User: The target is an integrase DNA-binding domain-containing protein from Vibrio: MAITQKEIVGLKPKSSAYYVWDDDRTKGSGRLGVKVFTSGNKGFVFRYYRQSKRLFIQLGRFPALSLVDARKEAHKLGLMLKQGLDPEGSPQLA
The starting design is a 78-residue minibinder: MSEREFRALIAEGKATLRRVIRSGSMGDLRAALRSSDRLEDARDEARRSGSVRSPRLHRRALRLIRRAVEIQRRALAA

Here is the predicted structure of the unmutated complex.
């Protein structure tokens, strides 16, 4: 089920930070997620794998970055991964 | 996390904020947001373990995080 803005607003802080992953991956590689800090603050991350390592890119804080814009950015990064490019701009490209 | 390591993350947060304020670049904004996330994670760990108990250090960390978020908000509104 894809994440909605209502669901993001309703996510409650826990004793440690946690992630909720978006299941709506219609294009590209990697996955959009929402990180919920113990403060209750929330941010968007993009999770991907490279050379068997799990990596995260911080896209921006909710609600300053909207869910719609976070999805656009995640799609761009996912397409870069599909092309063999490093989303962090590493010189080691495909 | 030790108090020394926590203070180093605060220093990094200050540096990334100074950089984005001067440049206004999106690359510097992303670095400041990354530093803010690391600092918030460090706060969580320090509170959970009791390793850094200074209220002043925690307040300083929170101020840096708020500033990074506000810079992003202004950048997106422009």
Where do they meet?

Reply: The binder's second and third helices lie across the target's strands around Lys35, Phe37, Gln58 and Arg61, and reach nearby loops. All structures and binding outcomes here are predictions, with no affinity measurements behind them. Substitutions are always in the binder, and each variant is compared with the parent, the best design so far.

User: What is the predicted impact of D41Y with D44N on binding strength?

Reply: Predicted strength falls sharply, and the variant has no reliable placement on the target. In the parent's second helix, Asp41 forms a salt bridge with the target's Lys35, and Asp44 hydrogen-bonds to its Thr38. Removing both negative charges near a lysine may be costly, as may tyrosine's bulk.

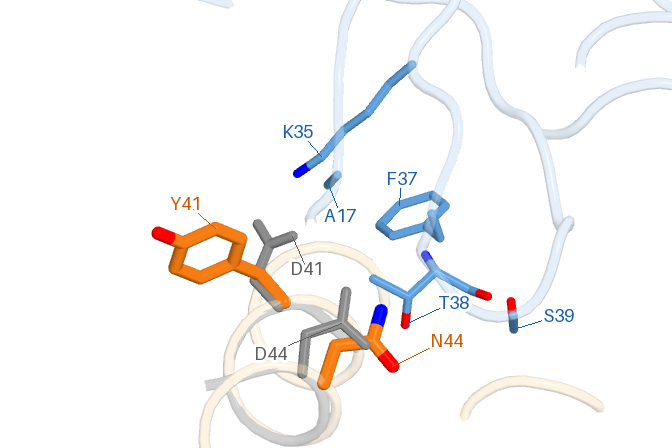
D41Y and D44N laid onto the parent's pose near the target's Lys35, Phe37 and Thr38, with old side chains gray, new ones orange and target residues blue. Each close-up shows one of several predicted models, with close polar atoms joined by dashes; the discussion ignores those that don't recur across predictions.

User: Do R38Q and I71V together favour binding or disfavour it?

Reply: They favour it in the prediction, and this variant becomes the parent. Neither position 38 in the second helix nor 71 in the third touches the target steadily, before or after, so contacts don't explain the gain.

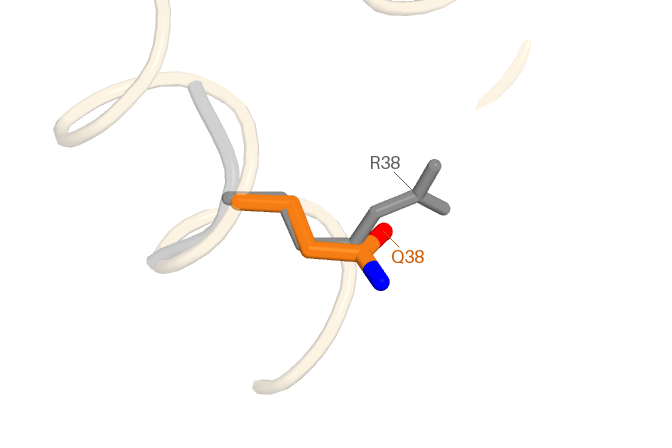
R38Q, with no target residue close enough to draw.

User: Is binding gained or reduced with R34D and V69R?

Reply: Greatly reduced, as modelled, leaving no dependable pose. The parent's Arg34 rests against the target's Gln58 and pairs with its Glu88, while Val69, in the third helix, lies against its Arg61. Each substitution could bring like charges together: aspartate near Glu88, arginine near Arg61.

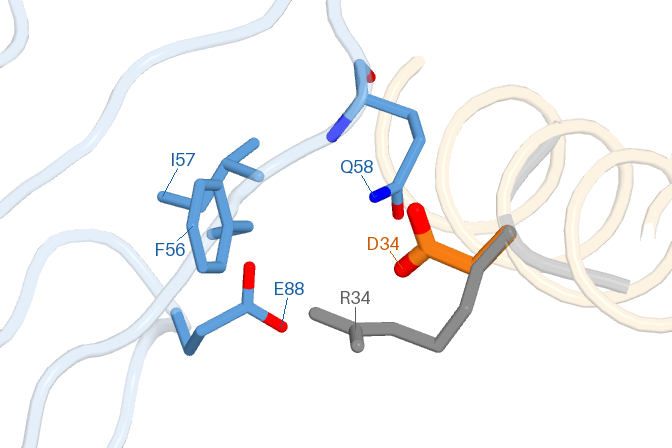
R34D laid onto the parent's pose beside the target's Gln58 and Glu88.

User: Would the D41S variant bind less well than the parent?

Reply: Yes, it is expected to bind less well. Ser41 hydrogen-bonds to the target's Lys35, but the salt bridge is gone. The binder gains hydrogen bonds at the target's Thr38 and loses packing from Arg34 to the target's Gln58 and from Asp37 to its Phe37. A small neutral side chain seems to offer too little here.

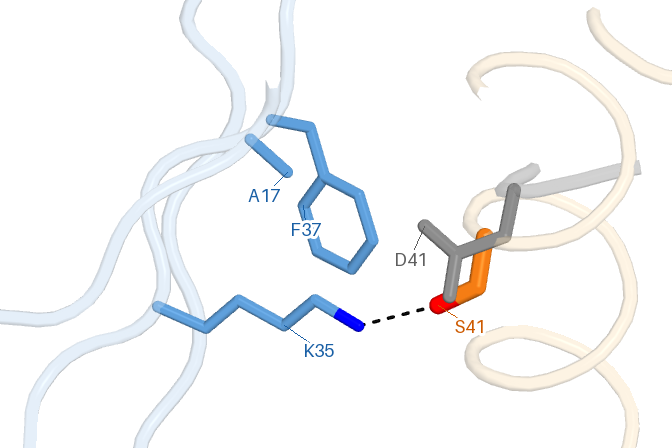
D41S beside the target's Ala17, Lys35 and Phe37.

User: Does the variant with R30F and L76N bind more tightly than the parent?

Reply: No, less tightly, by prediction. In the second helix, Phe30 trades arginine's salt bridge with the target's Glu73 for contact with its Ile57. In the third, polar Asn76 only grazes the target's Ala64 and Leu65, which leucine sits against. Either loss could be responsible.

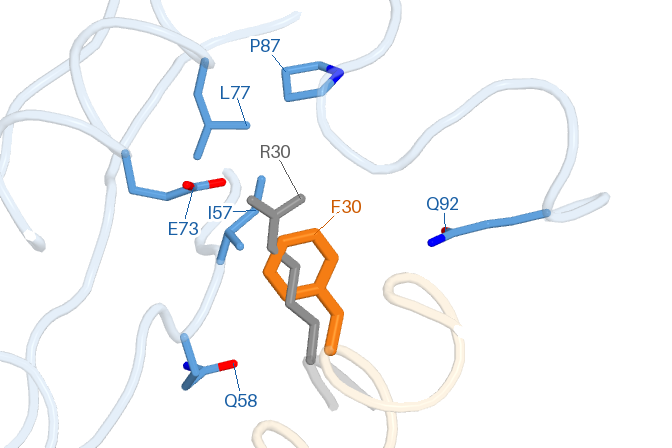
R30F near the target's Ile57, Gln58 and Glu73.

User: Is it true that E40Y with I65A would leave binding unaffected?

Reply: No, computed binding drops steeply, with no trustworthy pose. The parent's Glu40, in the second helix, lies against the target's Phe37, hydrogen-bonds to Ser39 and Asn41, and forms a salt bridge with Arg61. The binder's Ile65 only brushes that arginine, so losing the glutamate is the likelier cause.

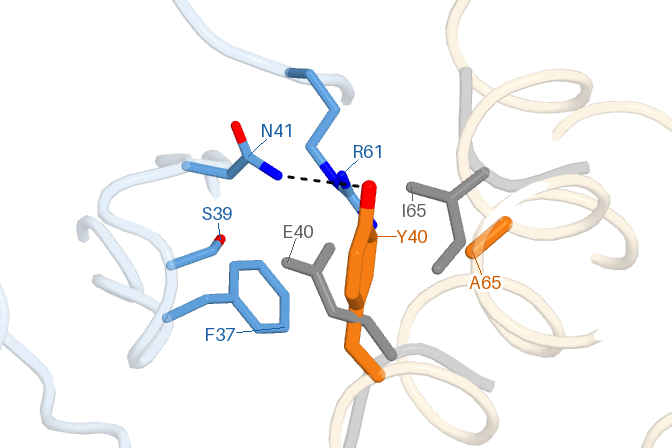
E40Y and I65A with the target's Phe37, Ser39, Asn41 and Arg61.

User: How do D37S and D41A affect binding strength?

Reply: Predicted strength decreases greatly, and the docking becomes uncertain. The parent's Asp37 touches the target's Phe37 and Gln58 and pairs with its Arg61, while Asp41 pairs with its Lys35. Serine and alanine can make neither salt bridge and offer little surface in exchange.

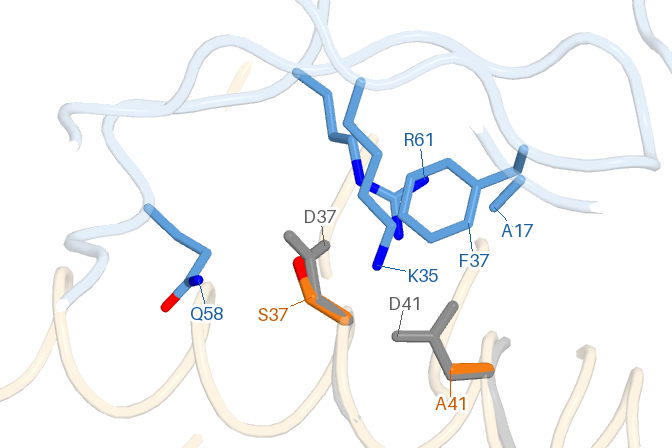
D37S and D41A laid onto the parent's pose near the target's Lys35, Phe37, Gln58 and Arg61.

User: Does L33S with D41H favour binding or disfavour it?

Reply: The prediction favours it, and both carry forward. His41 replaces the salt bridge with hydrogen bonds to the target's Lys35 and Gln58, and nestles against both and its Phe37. Position 33 makes only glancing contact either way. The pose shifts: the binder's Ser36 backbone gains a hydrogen bond to the target's Arg61, while Arg30 and Arg34 lose their salt bridges. Histidine's polar ring plausibly suits this mixed surface, though its share isn't isolated.

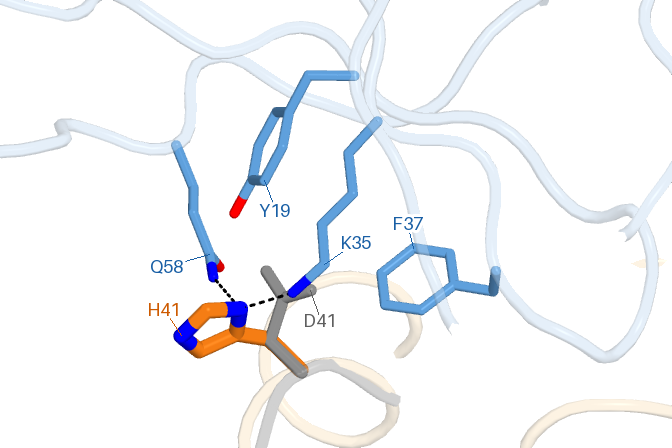
D41H near the target's Tyr19, Lys35, Phe37 and Gln58, with the old binder laid onto the new pose.

User: Is binding gained or reduced with Q72L?

Reply: Much reduced, according to the prediction, and no pose is credible. The parent's Gln72, in the third helix, rests on the target's Pro63 and Ala64 and hydrogen-bonds to the Ala64 backbone. Leucine cannot make that bond, which suggests this loop needs a polar partner.

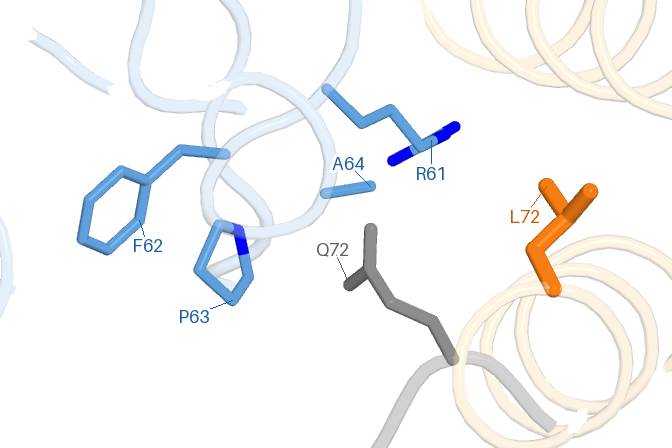
Q72L beside the target's Arg61, Pro63 and Ala64.

User: Would a variant with H41E and Q72F bind less well than the parent?

Reply: Yes, far less well in the modelling, which cannot place it reliably. Glutamate might pair with the target's Lys35 but lacks histidine's ring for covering its Phe37. Phenylalanine cannot hydrogen-bond to the target's Ala64 backbone. Given Q72L, position 72 alone might account for the drop.

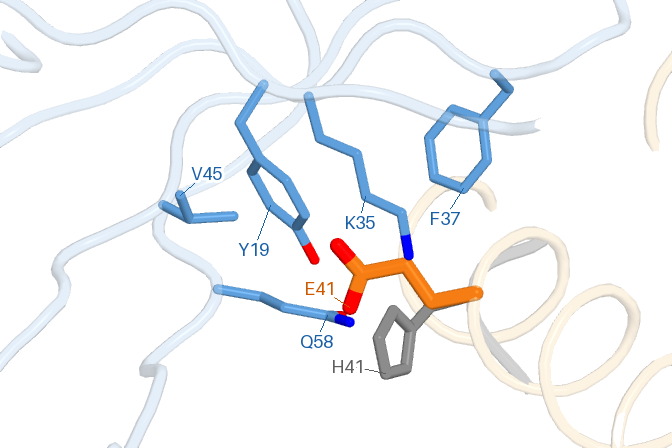
H41E laid onto the parent's pose near the target's Lys35, Phe37 and Gln58.

User: With H41A and V69R, does the binder hold on more tightly?

Reply: No, it is predicted to bind much less tightly, without a settled pose. Alanine cannot reproduce histidine's bonds to the target's Lys35 and Gln58. Arg69 puts a long, positive side chain where valine fits against the target's Asn41 and Arg61. Both variants containing V69R fare badly, but neither isolates it.

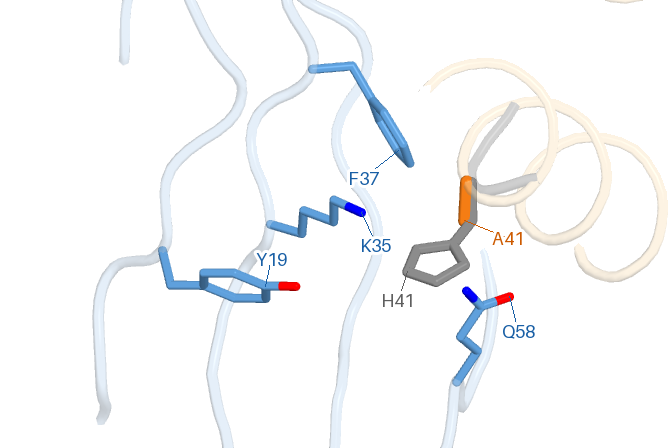
H41A laid onto the parent's pose beside the target's Lys35, Phe37 and Gln58.

User: Is it true that D37L would leave binding unaffected?

Reply: No, predicted binding rises, making this the new parent. Since the pose shift, Asp37 only leans on the target's Arg61, without a salt bridge. Leu37 contacts the target's Phe37, Gly43, Gln58, Gly60 and Arg61. Glycines leave room on a strand's surface, which leucine probably fills. The binder's Ser33, Gln38 and Asp44 also gain packing, while His41 and Gln72 lose some.

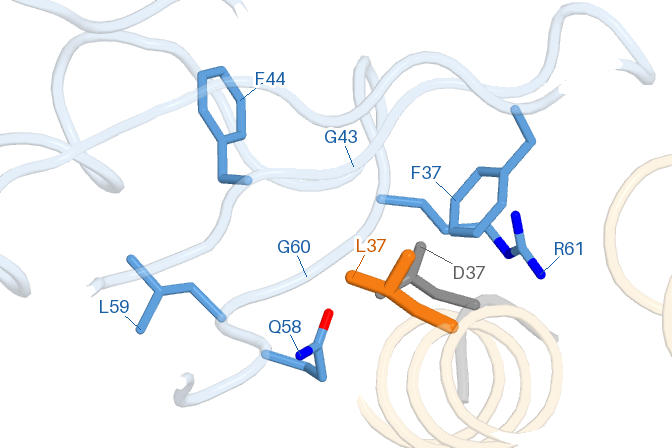
D37L among the target's Phe37, Gly43, Gln58, Gly60 and Arg61.

User: What impact does E40D have on binding strength?

Reply: Computed strength decreases sharply. Asp40 keeps the hydrogen bonds to the target's Ser39 and Asn41 and the salt bridge with its Arg61, but no longer nestles against Asn41. The pose shifts, and the binder's Gln38 leaves the target's Gln58. These changes look small for such a drop; perhaps the shorter side chain pulls the helix out of position to reach its partners.

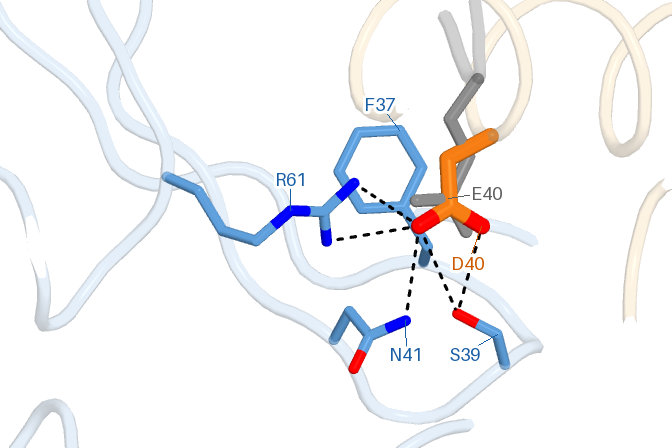
E40D with the target's Phe37, Ser39, Asn41 and Arg61.

User: Do E40L and R48Q favour binding or disfavour it?

Reply: They strongly disfavour it in the prediction, and no convincing pose emerges. The parent's Arg48, further along the second helix, has no steady target contact. Leucine cannot make glutamate's polar links to the target's Ser39, Asn41 and Arg61, so E40L is the main suspect.

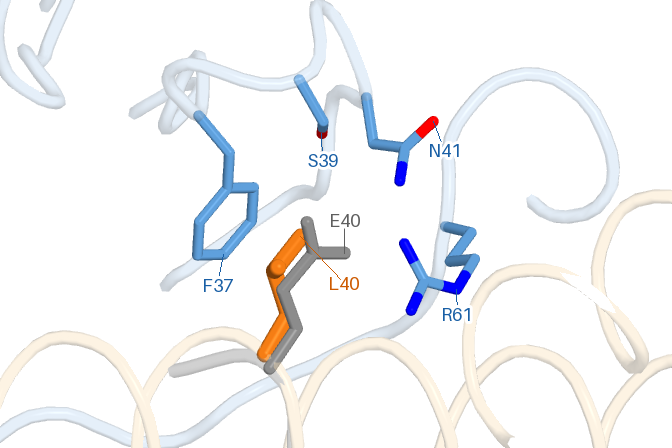
E40L laid onto the parent's pose near the target's Phe37, Ser39, Asn41 and Arg61.

User: Is binding gained or reduced with E40Q and E45S?

Reply: Heavily reduced, as computed, with the binder's placement in doubt. The parent's Glu45 makes no lasting target contact. Gln40 keeps glutamate's length but lacks the charge to pair with the target's Arg61. Taken with E40D, this suggests position 40 needs both reach and charge, although E45S may contribute.

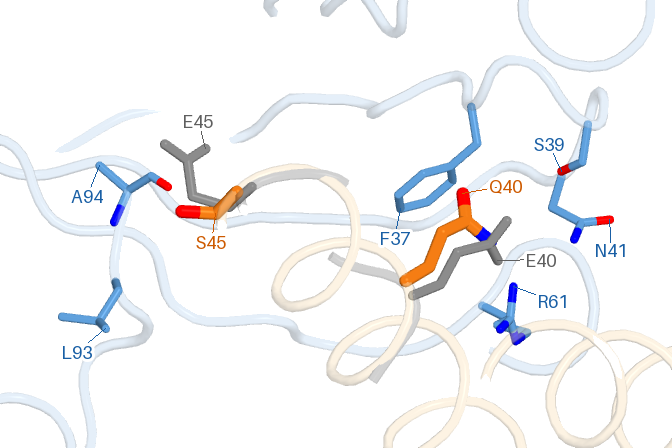
E40Q and E45S laid onto the parent's pose near the target's Ser39, Asn41, Arg61 and Leu93.

User: Would the variant with R30M and L37W bind less well than the parent?

Reply: Yes, weaker binding is predicted. Met30 loses arginine's faint touch on the target's Ala64 and Asp69. Trp37 keeps leucine's partners, reaches the target's Val45 and hydrogen-bonds to its Gln58. The binder's Asp44 gains bonds to the target's Thr38, but Ser33, Gln38 and His41 lose packing on the target's Arg61 or Gln58. The large ring may prop its neighbours away.

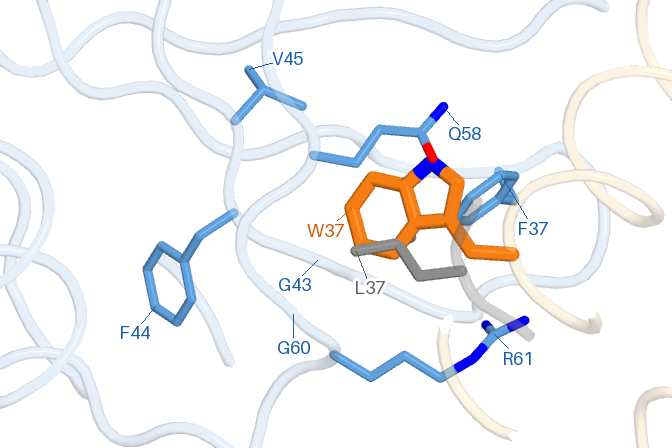
L37W among the target's Phe37, Gly43, Val45, Gln58 and Arg61.

User: Does the variant with M1I and E45Y bind more tightly?

Reply: No, less tightly, as modelled. Position 1 stays clear of the target. Tyr45 gains contact with the target's Leu93, and the binder's Arg48 hydrogen-bonds to that residue's backbone. However, Arg48 also comes close to the target's Lys35, and repulsion may outweigh those gains.

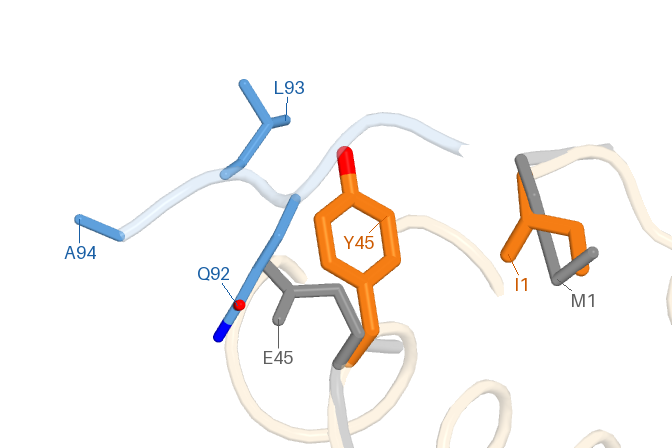
E45Y and M1I, with the target's Gln92, Leu93 and Ala94.

User: Is it true that S33E with L37M would leave binding unaffected?

Reply: No, it is expected to drop. Glu33 only skims the target's Arg61, which serine sits against, and forms no salt bridge. Met37 keeps leucine's partners and adds the target's Phe44, but the binder's Asp44 leaves the target's Phe37. Flexible methionine may fit less firmly, though either substitution could be responsible.

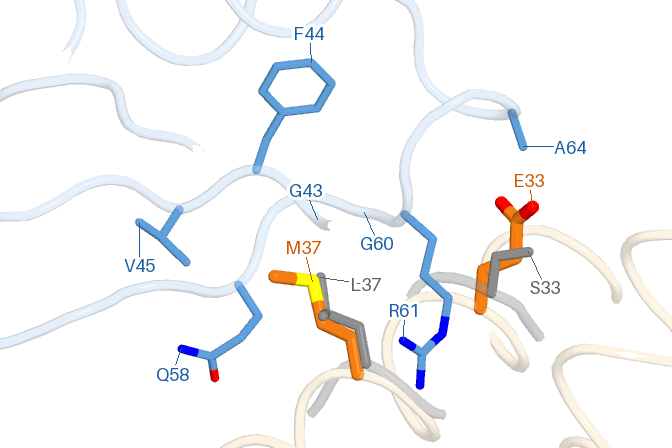
L37M and S33E near the target's Phe44, Gln58, Arg61 and Ala64.

User: What do R34W and I65D do to binding strength?

Reply: Predicted strength decreases greatly, and the pose is unresolved. The parent's Arg34 hydrogen-bonds to the backbone of the target's Gln58, which rigid tryptophan may be unable to do. Ile65 just brushes the target's Asn41 and Arg61, but aspartate could destabilise the binder's third helix. The effects can't be separated.

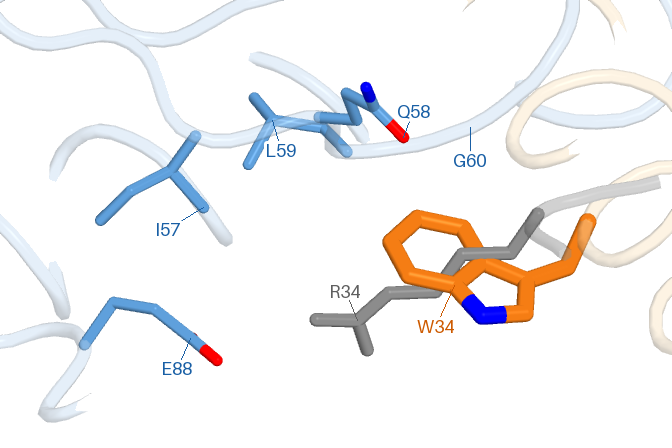
R34W near the target's Ile57, Gln58 and Glu88.

User: Which design is best overall?

Reply: The variant combining L33S, D37L, R38Q, D41H and I71V. It has a confidently modelled interface and is predicted to bind far better than the start. Its sequence is: MSEREFRALIAEGKATLRRVIRSGSMGDLRAASRSSLQLEHARDEARRSGSVRSPRLHRRALRLIRRAVEVQRRALAA

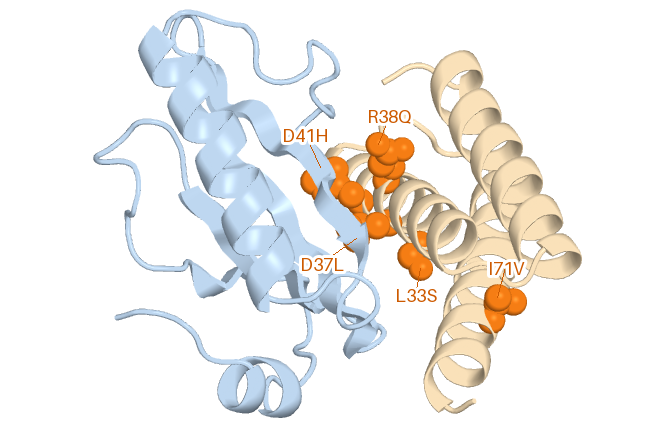
The whole final complex, with the target pale blue, the binder pale orange and side chains that differ from the start as orange spheres.

User: What does this target want from a binder?

Reply: The predictions favour an interface carried by positions 37, 40 and 41 of the binder's second helix. Position 37 suits a medium, branched hydrophobic side chain, leucine, over the target's Phe37, Gly43 and Gly60. Position 40 needs glutamate's length and charge for the target's Ser39, Asn41 and Arg61. Position 41 does best as histidine, alongside Ser33, spanning the target's Lys35 and Gln58.

In the third helix, they favour polar Gln72 beside the target's Ala64. On less direct evidence, they also favour keeping Arg34 by the target's Gln58, Val69 against its Arg61 and Leu76 on its Pro63 and Ala64.

They disfavour shortening or neutralising Glu40, hydrophobic replacements for Gln72 and very small side chains at 41. Excess bulk at 37 and positive charges near the target's Lys35 or Arg61 also look best avoided, though those lessons come from paired substitutions.